# Changing a nanobody at the surface of tubulin-specific chaperone A

The binder covers a mostly helical surface of tubulin-specific chaperone A from Cyclostomata. This surface runs from the flexible N-terminus along the first helix, where arginines and lysines flank a few hydrophobic side chains, with another helix alongside.

Target sequence: EMDPRQRQLKIKTGVVKRIAKETTMYKLELTQQEEKVEKMKTEGDEYMLKKQIEVLQEAKMMIPDCERRLAAAHGDLSQLVENEEDLADTEEYQAAIAILKEVKLESK

Starting nanobody: QVQLQESGGGLVQAGGSLRLSCAVSGSIRSIDALDWYRQAPGKQRELVASLIGGSTPDYADSVKGRFTITRDNAKNTVYLQMNSLKPEDTAVYYCHALKYGGTGGEPGGDYWGQGTQVTVSS

The predicted pose of the binder on its target:
């Protein structure tokens, strides 16, 4: 049976991992949309270019929200880790430490 | 909102098997844990099996080796395979989803299905 604190560590670690992965995926999509827009500029269909630029702008708006949510989840997990140091021997605690070190927050 | 609908409960003799299903719909993008709980009459609801993120499933000690939780992402369905059933497994089984706040633009929360009765006769 899992200690409720170990369960919380596992859950919050997963939240950080999920949001970090989602942020990376949106950034990759943004890069791909930017490349698509550049190609369409040389192909000359101005209506389709305008539509693709709108898609690009929507993707750009998603990234700051993802980064804010990642920072919040990272901080939440960090606080749990600080509060539960007596669990330092557990796999859940060590995984939380690892993801906190792996994930880099964007500076403002 | 997350909607959960259980099915597959019923009456089975001790030693038998059942497979419970939980169809998951609605705002499923940011679900952080998917679980099965059970509640026998007069007892507190207890966690039976849990899928948290991409981690190995967790089980209550009383069901380890007999129950298996799995997920079919294409169907957005969670299963509980229950083998070697015992009378003490008799309970209402609930599907549960957990979303933590600050993710996916939606408030966090606990979401529950309505439950499905499992009765194991001796």

Residues are numbered sequentially along each chain, not by an antibody scheme. Every structure described here, and every gain, loss or tie, is a computational estimate rather than a measurement.

In the starting model, binder Asp35 and Ser50 meet target Arg7, binder Asp58 pairs with target Lys10, and binder Asp32 with target Arg18. Between these polar contacts, binder Ile52, Leu98 and Tyr100 rest against target Ile11. Each round changes the best design so far and is compared with it.

## Gly105→Tyr

Gly105→Tyr leaves the ranking essentially unchanged. The CDR3 glycine only brushes target Arg69, and although the pose shifts, the tyrosine finds no lasting partner. The starting design stays.

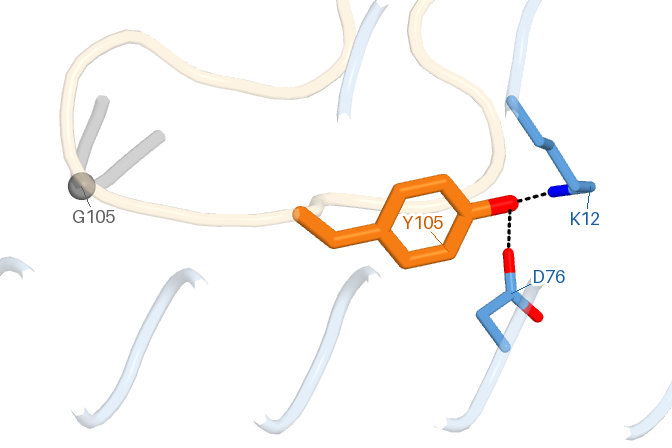
Gly105→Tyr near target Lys12 and Asp76, with the old binder laid onto the new pose; the old side chain is gray, the new one orange and the target's residues blue. These views use one predicted model apiece and draw its polar contacts as dashes; the text goes by what most predictions agree on, which may be fewer bonds.

## Thr103→Asp + Gly104→Leu

Thr103→Asp + Gly104→Leu scores level with the start and is not kept. Both CDR3 positions originally graze target Arg69. The leucine now lies against target Met62 and Asp65, but the aspartate approaches the like-charged target Glu22, and binder Ser50 loses its hydrogen bond to target Arg7. Gains and costs may cancel.

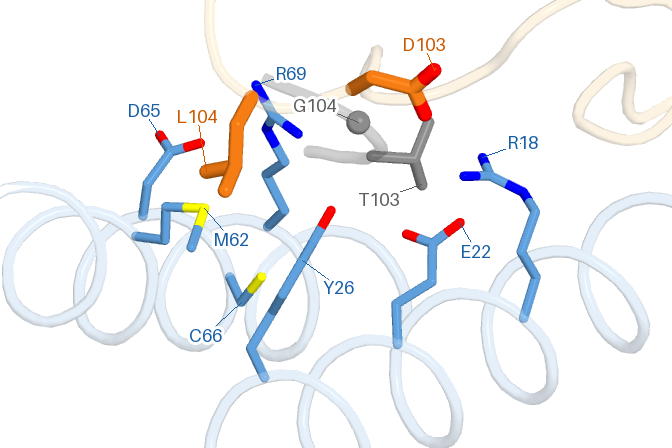
Thr103→Asp + Gly104→Leu near target Glu22, Met62 and Asp65, with the old binder laid onto the new pose.

## Ser50→Arg

Ser50→Arg ranks lower and is dropped. The CDR2 serine hydrogen-bonds to target Arg7, whereas the variant cannot be placed reliably. A long, positive side chain facing another arginine is a plausible cause.

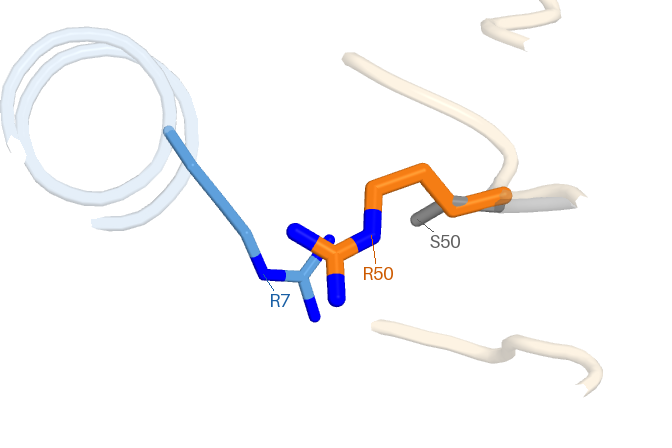
Ser50→Arg beside target Arg7, laid onto the earlier pose.

## Asp32→Trp + Gly104→Asp

The calculation disfavors Asp32→Trp + Gly104→Asp, and the pair is discarded. No dependable pose emerges. Binder Asp32, in CDR1, had touched target Val15 and formed a salt bridge with Arg18, which tryptophan cannot do. That loss seems likelier to matter than replacing the peripheral glycine, but the two are not separated.

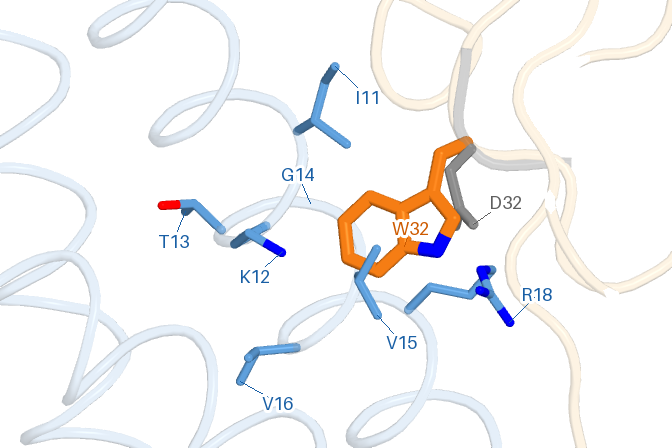
Asp32→Trp near target Val15 and Arg18, laid onto the earlier pose.

## Gly102→Asp + Gly104→Glu

With Gly102→Asp + Gly104→Glu, computed binding holds steady, so the start remains. Both glycines lie at the fringe of target Arg69. The aspartate makes a backbone hydrogen bond to it and the glutamate makes no stable contact, so neither new charge gains a salt bridge.

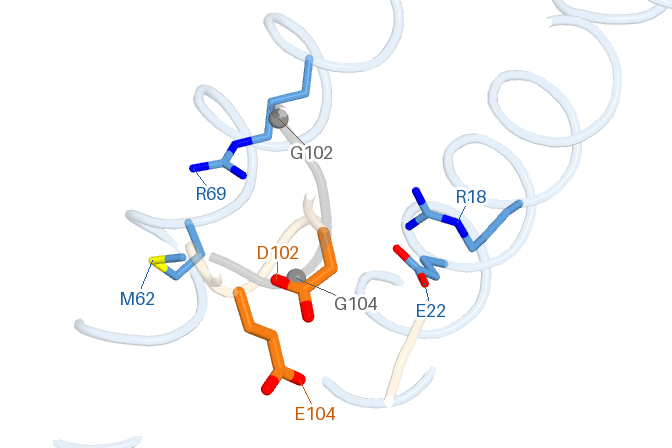
Gly102→Asp + Gly104→Glu near target Arg18 and Arg69, with the old binder laid onto the new pose.

## Ser30→Trp + Ser55→Gln

Ser30→Trp + Ser55→Gln ranks about the same and is set aside. As the pose shifts, binder position 30 in CDR1 trades contact with target Arg18 for contact with Glu22. Position 55 in CDR2 loses its faint touch on target Lys10.

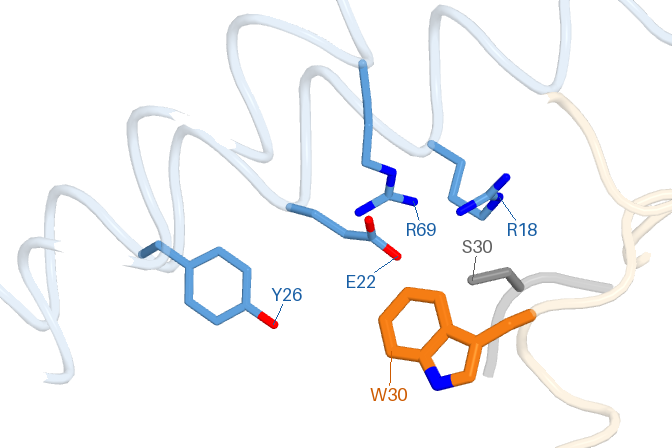
Ser30→Trp near target Arg18, Glu22 and Tyr26.

## Tyr100→His

Computed binding goes down with Tyr100→His, which is not retained. The CDR3 tyrosine covers target Ile11, Lys12 and Val15 and hydrogen-bonds to Gln8. With histidine the pose becomes uncertain, perhaps because the smaller, more polar ring cannot reproduce that fit.

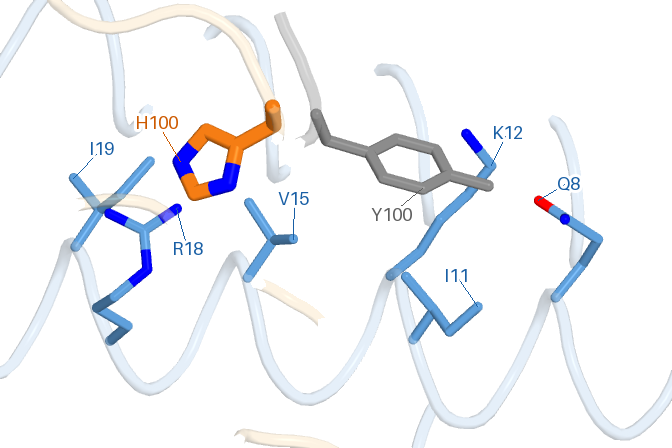
Tyr100→His near target Gln8, Ile11, Lys12 and Val15, laid onto the earlier pose.

## Ile52→Gly + Asp58→Tyr + Gly104→Ser

Ile52→Gly + Asp58→Tyr + Gly104→Ser scores below the start and is dropped. The variant has no trustworthy pose. It removes both the CDR2 isoleucine that lay against target Arg7, Lys10 and Ile11 and the acid that paired with Lys10. Either loss could matter, while binder Gly104 had little contact to lose.

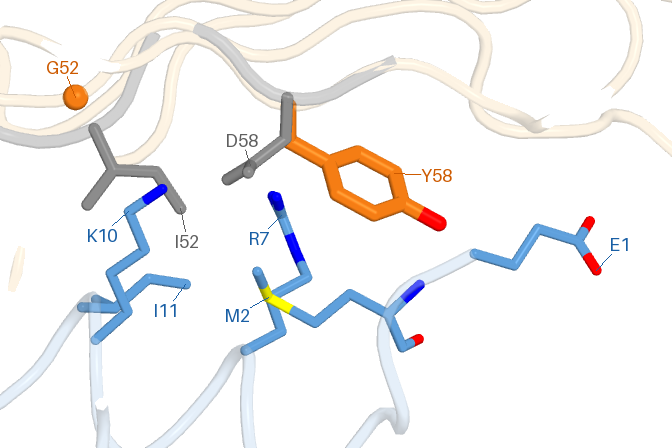
Ile52→Gly + Asp58→Tyr near target Met2, Arg7, Lys10 and Ile11, laid onto the earlier pose.

## Ile52→Val + Tyr100→Phe + Gly102→Ser

Ile52→Val + Tyr100→Phe + Gly102→Ser ranks worse and is not kept. Valine shortens one side chain on target Ile11, phenylalanine lacks the hydroxyl available to target Gln8, and serine replaces a marginal glycine. These changes are conservative, yet the pose is unresolved and the cost cannot be assigned.

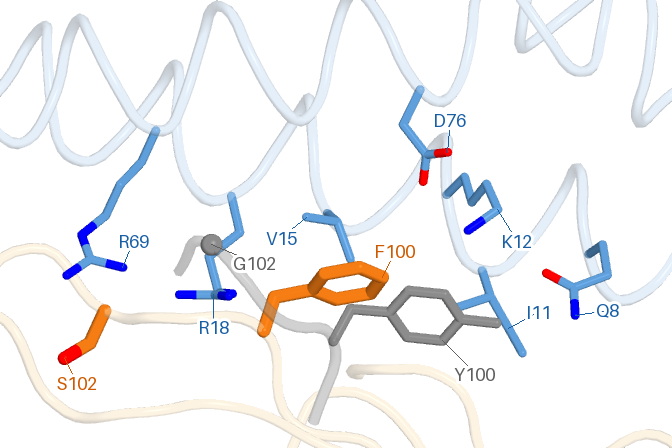
Tyr100→Phe + Gly102→Ser near target Gln8, Ile11, Val15 and Arg69.

## Arg29→Ser + Asp58→Glu + Gly104→Tyr

Arg29→Ser + Asp58→Glu + Gly104→Tyr ties with the start, which stays. The glutamate preserves the contact with target Met2 and the salt bridge to Lys10, while the tyrosine finds no partner. Binder position 29 loses its hydrogen bond to target Tyr26, and framework Leu47 leaves target Arg7, with no evident net cost.

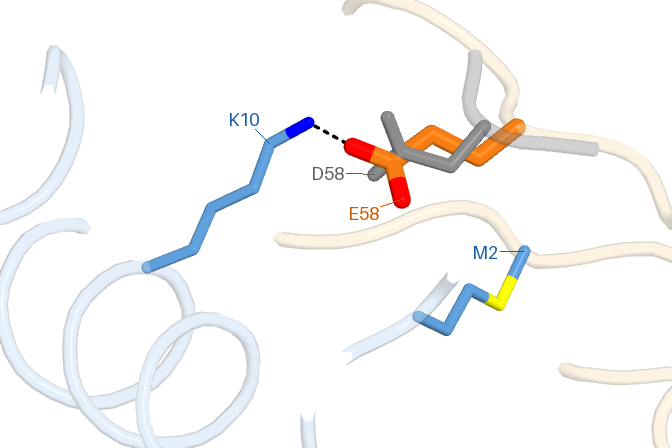
Asp58→Glu beside target Met2 and Lys10.

## Gly53→Asn

Gly53→Asn ranks higher and becomes the best design so far. The CDR2 glycine has no regular contact, and the asparagine only just reaches target Gly14. So light a contact does not explain the gain.

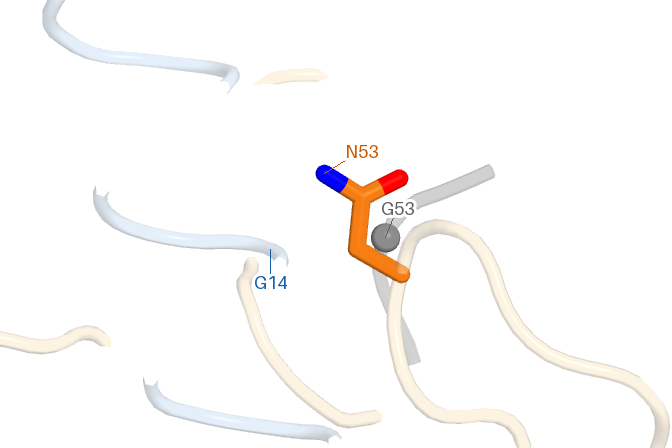
Gly53→Asn beside target Gly14.

## Ser30→Gly + Gly102→Tyr

Computed binding goes up with Ser30→Gly + Gly102→Tyr, and both are carried forward. Binder Ser30 has no firm contact by this stage, and its replacement merely skims target Arg18. The tyrosine turns a glancing approach to target Arg69 into close contact. Aromatic rings sit well against arginine, which may explain the gain, though neither change is tested alone.

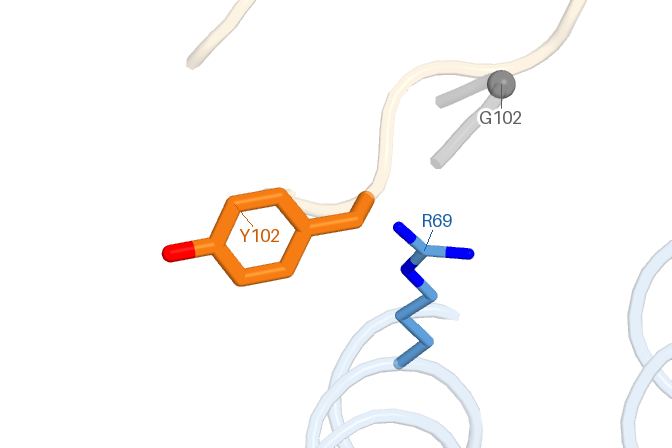
Gly102→Tyr beside target Arg69, with the old binder laid onto the new pose.

## Lys99→Arg

Lys99→Arg is favored by the calculation and is kept. The CDR3 lysine has no persistent contact, while the arginine comes near target Arg18. Like charges should repel, so the contacts do not account for this result.

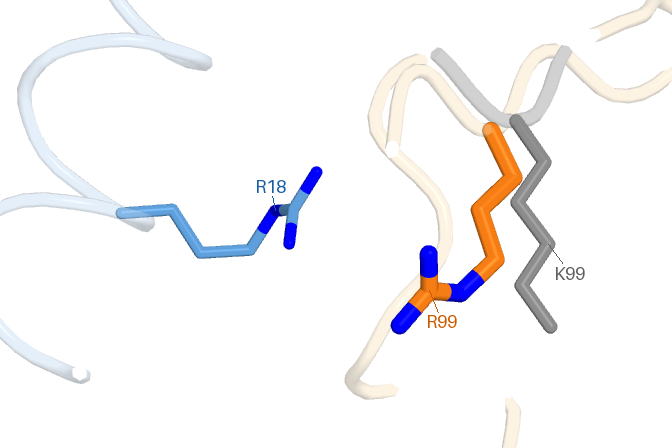
Lys99→Arg near target Arg18.

## Asp58→Ile + Tyr100→Trp + Gly101→Tyr

Asp58→Ile + Tyr100→Trp + Gly101→Tyr ranks far lower and is discarded. Beforehand, binder Asp58 touches target Met2, Tyr100 covers target Ile11 and Val15, and Gly101 makes a backbone hydrogen bond to target Arg69. Two enlarged neighbours may crowd CDR3, but without a credible pose this remains conjecture.

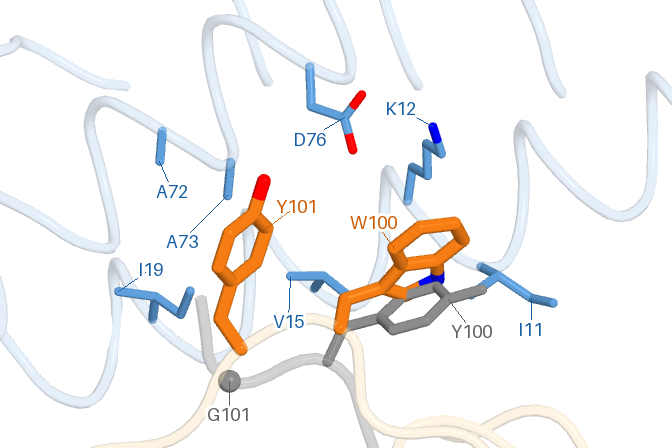
Tyr100→Trp + Gly101→Tyr near target Ile11, Val15, Ala72 and Asp76.

## Pro57→Thr + Gly101→Asp + Asp110→His

Pro57→Thr + Gly101→Asp + Asp110→His scores above the best design so far, and all three are adopted. Binder Asp101 keeps the backbone hydrogen bond to target Arg69 and adds salt bridges to both Arg18 and Arg69. Positions 57 and 110 have no steady contact before or after, though CDR2 gains contacts with target Met2 and Lys10. The acid bridging two arginines is an attractive explanation, but it is not isolated.

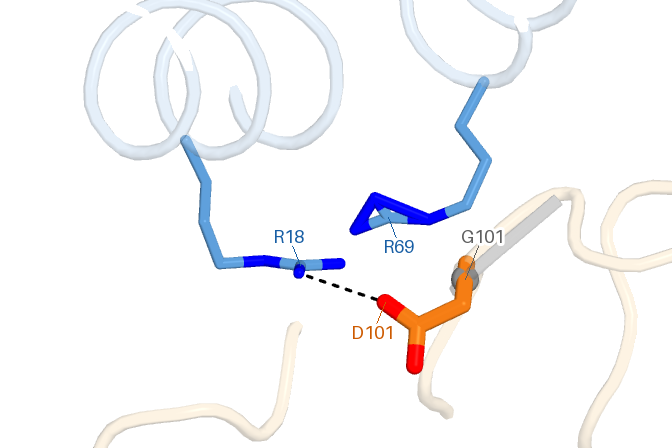
Gly101→Asp with target Arg18 and Arg69.

## Asp32→Ala + Asp101→Glu + Tyr102→Asn

Computed binding goes down sharply with Asp32→Ala + Asp101→Glu + Tyr102→Asn, so the set is dropped. Alanine gives up the salt bridge to target Arg18, and glutamate holds neither arginine despite its charge. Asparagine loses the tyrosine's broad contact with target Val15, Arg69, Ala72, Ala73 and Asp76. New contacts elsewhere, including a salt bridge from binder Arg29 to target Glu22, apparently fail to compensate.

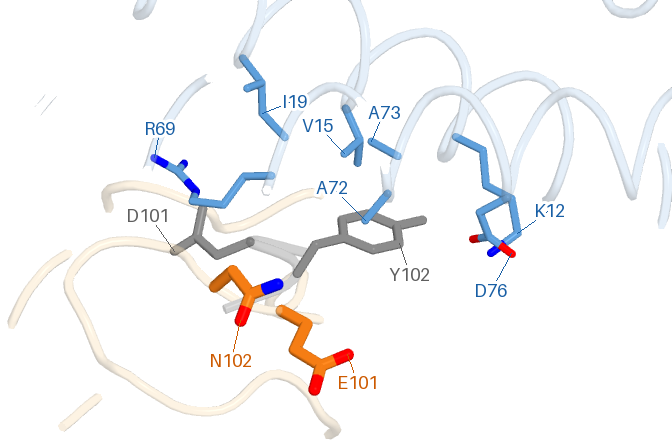
Tyr102→Asn + Asp101→Glu near target Val15, Arg69, Ala72, Ala73 and Asp76.

## Ser50→Glu

Ser50→Glu ranks neither better nor worse and is not adopted. The glutamate replaces a hydrogen bond to target Arg7 with salt bridges to Arg7 and Lys10, and touches Met2. Meanwhile, binder Ile52 and Asp58 lose interactions with target Met2, and Thr56 leaves Lys10. An acid seems to suit this basic patch better than arginine does, but its neighbours' losses may offset the benefit.

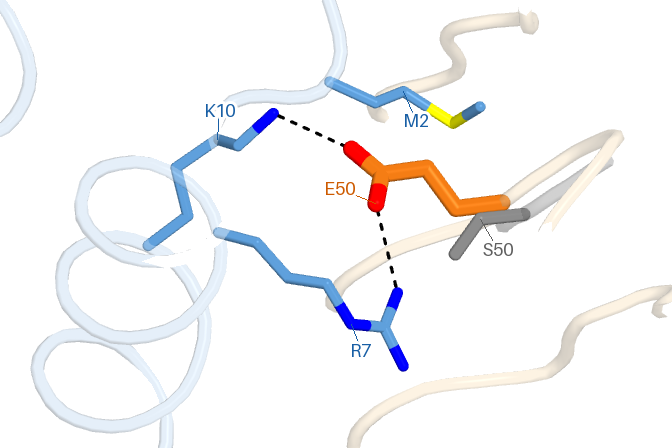
Ser50→Glu with target Met2, Arg7 and Lys10.

## Leu98→Ser

Leu98→Ser is strongly disfavored by the calculation and is not kept. The leucine by now only grazes target Ile11, and the serine makes no steady contact. That small loss hardly explains so large a drop, although the leucine may help support CDR3.

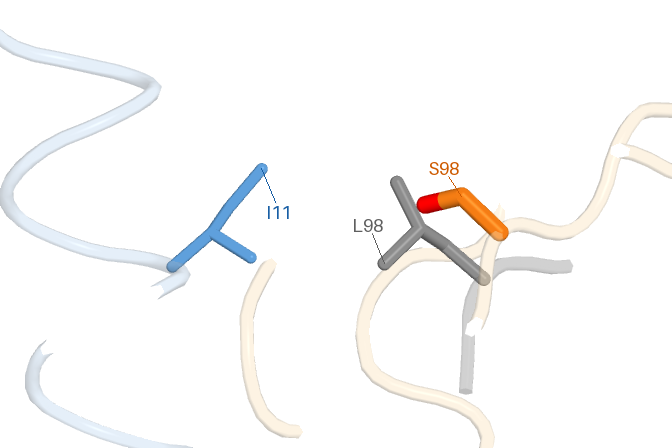
Leu98→Ser near target Ile11.

## Asp32→Glu + Asp58→Glu + Pro107→Gly

Asp32→Glu + Asp58→Glu + Pro107→Gly ranks much worse and is discarded. No convincing pose is found. Binder Asp32 had paired with target Arg18, Asp58 had held the target's N-terminus, and Pro107 had brushed target Asp76. Since Glu58 was tolerated in the starting design, suspicion falls more on the longer acid at position 32 or a loosened CDR3.

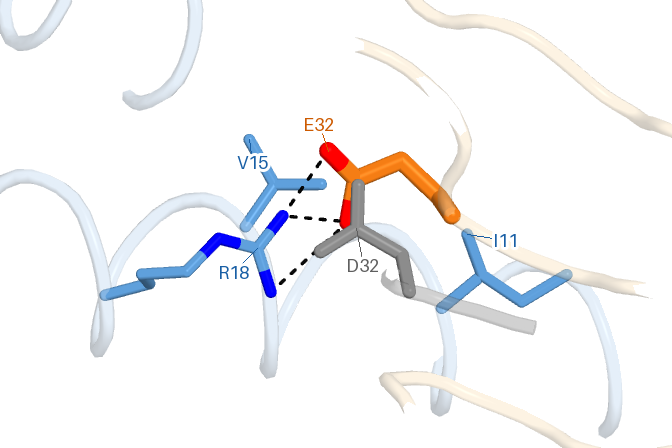
Asp32→Glu near target Ile11, Val15 and Arg18.

## The final design and what the target wants

The best design overall carries Ser30→Gly, Gly53→Asn, Pro57→Thr, Lys99→Arg, Gly101→Asp, Gly102→Tyr and Asp110→His. It ranks far higher than the start, and its interface is predicted with confidence.

Final nanobody: QVQLQESGGGLVQAGGSLRLSCAVSGSIRGIDALDWYRQAPGKQRELVASLINGSTTDYADSVKGRFTITRDNAKNTVYLQMNSLKPEDTAVYYCHALRYDYTGGEPGGHYWGQGTQVTVSS

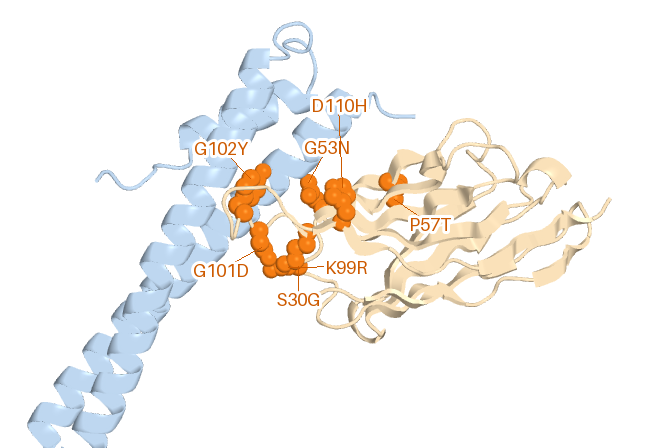
The whole final complex, with the target pale blue, the binder pale orange and side chains that differ from the start as orange spheres.

The predictions favor short acids facing the target's arginines: binder Asp35 at Arg7, Asp32 at Arg18, and Asp101 between Arg18 and Arg69. They also favor nonpolar cover, with binder Ile52 on target Met2, Lys10 and Ile11, Tyr100 on target Ile11, Lys12 and Val15, and Tyr102 reaching from target Val15 to the neighbouring helix. Much of this evidence comes from combined changes, and Asp35 is never varied. Binder Asn53, Arg99 and Leu98 are each favored over the alternative tried, for reasons the contacts leave open.

The calculations argue against arginine at binder position 50, where serine or glutamate serves, and against histidine at 100 or serine at 98. They also counsel caution in lengthening the acids at 32 and 101, even with the charge preserved. Larger side chains at binder positions 103 to 105 bring no predicted gain in the combinations tried.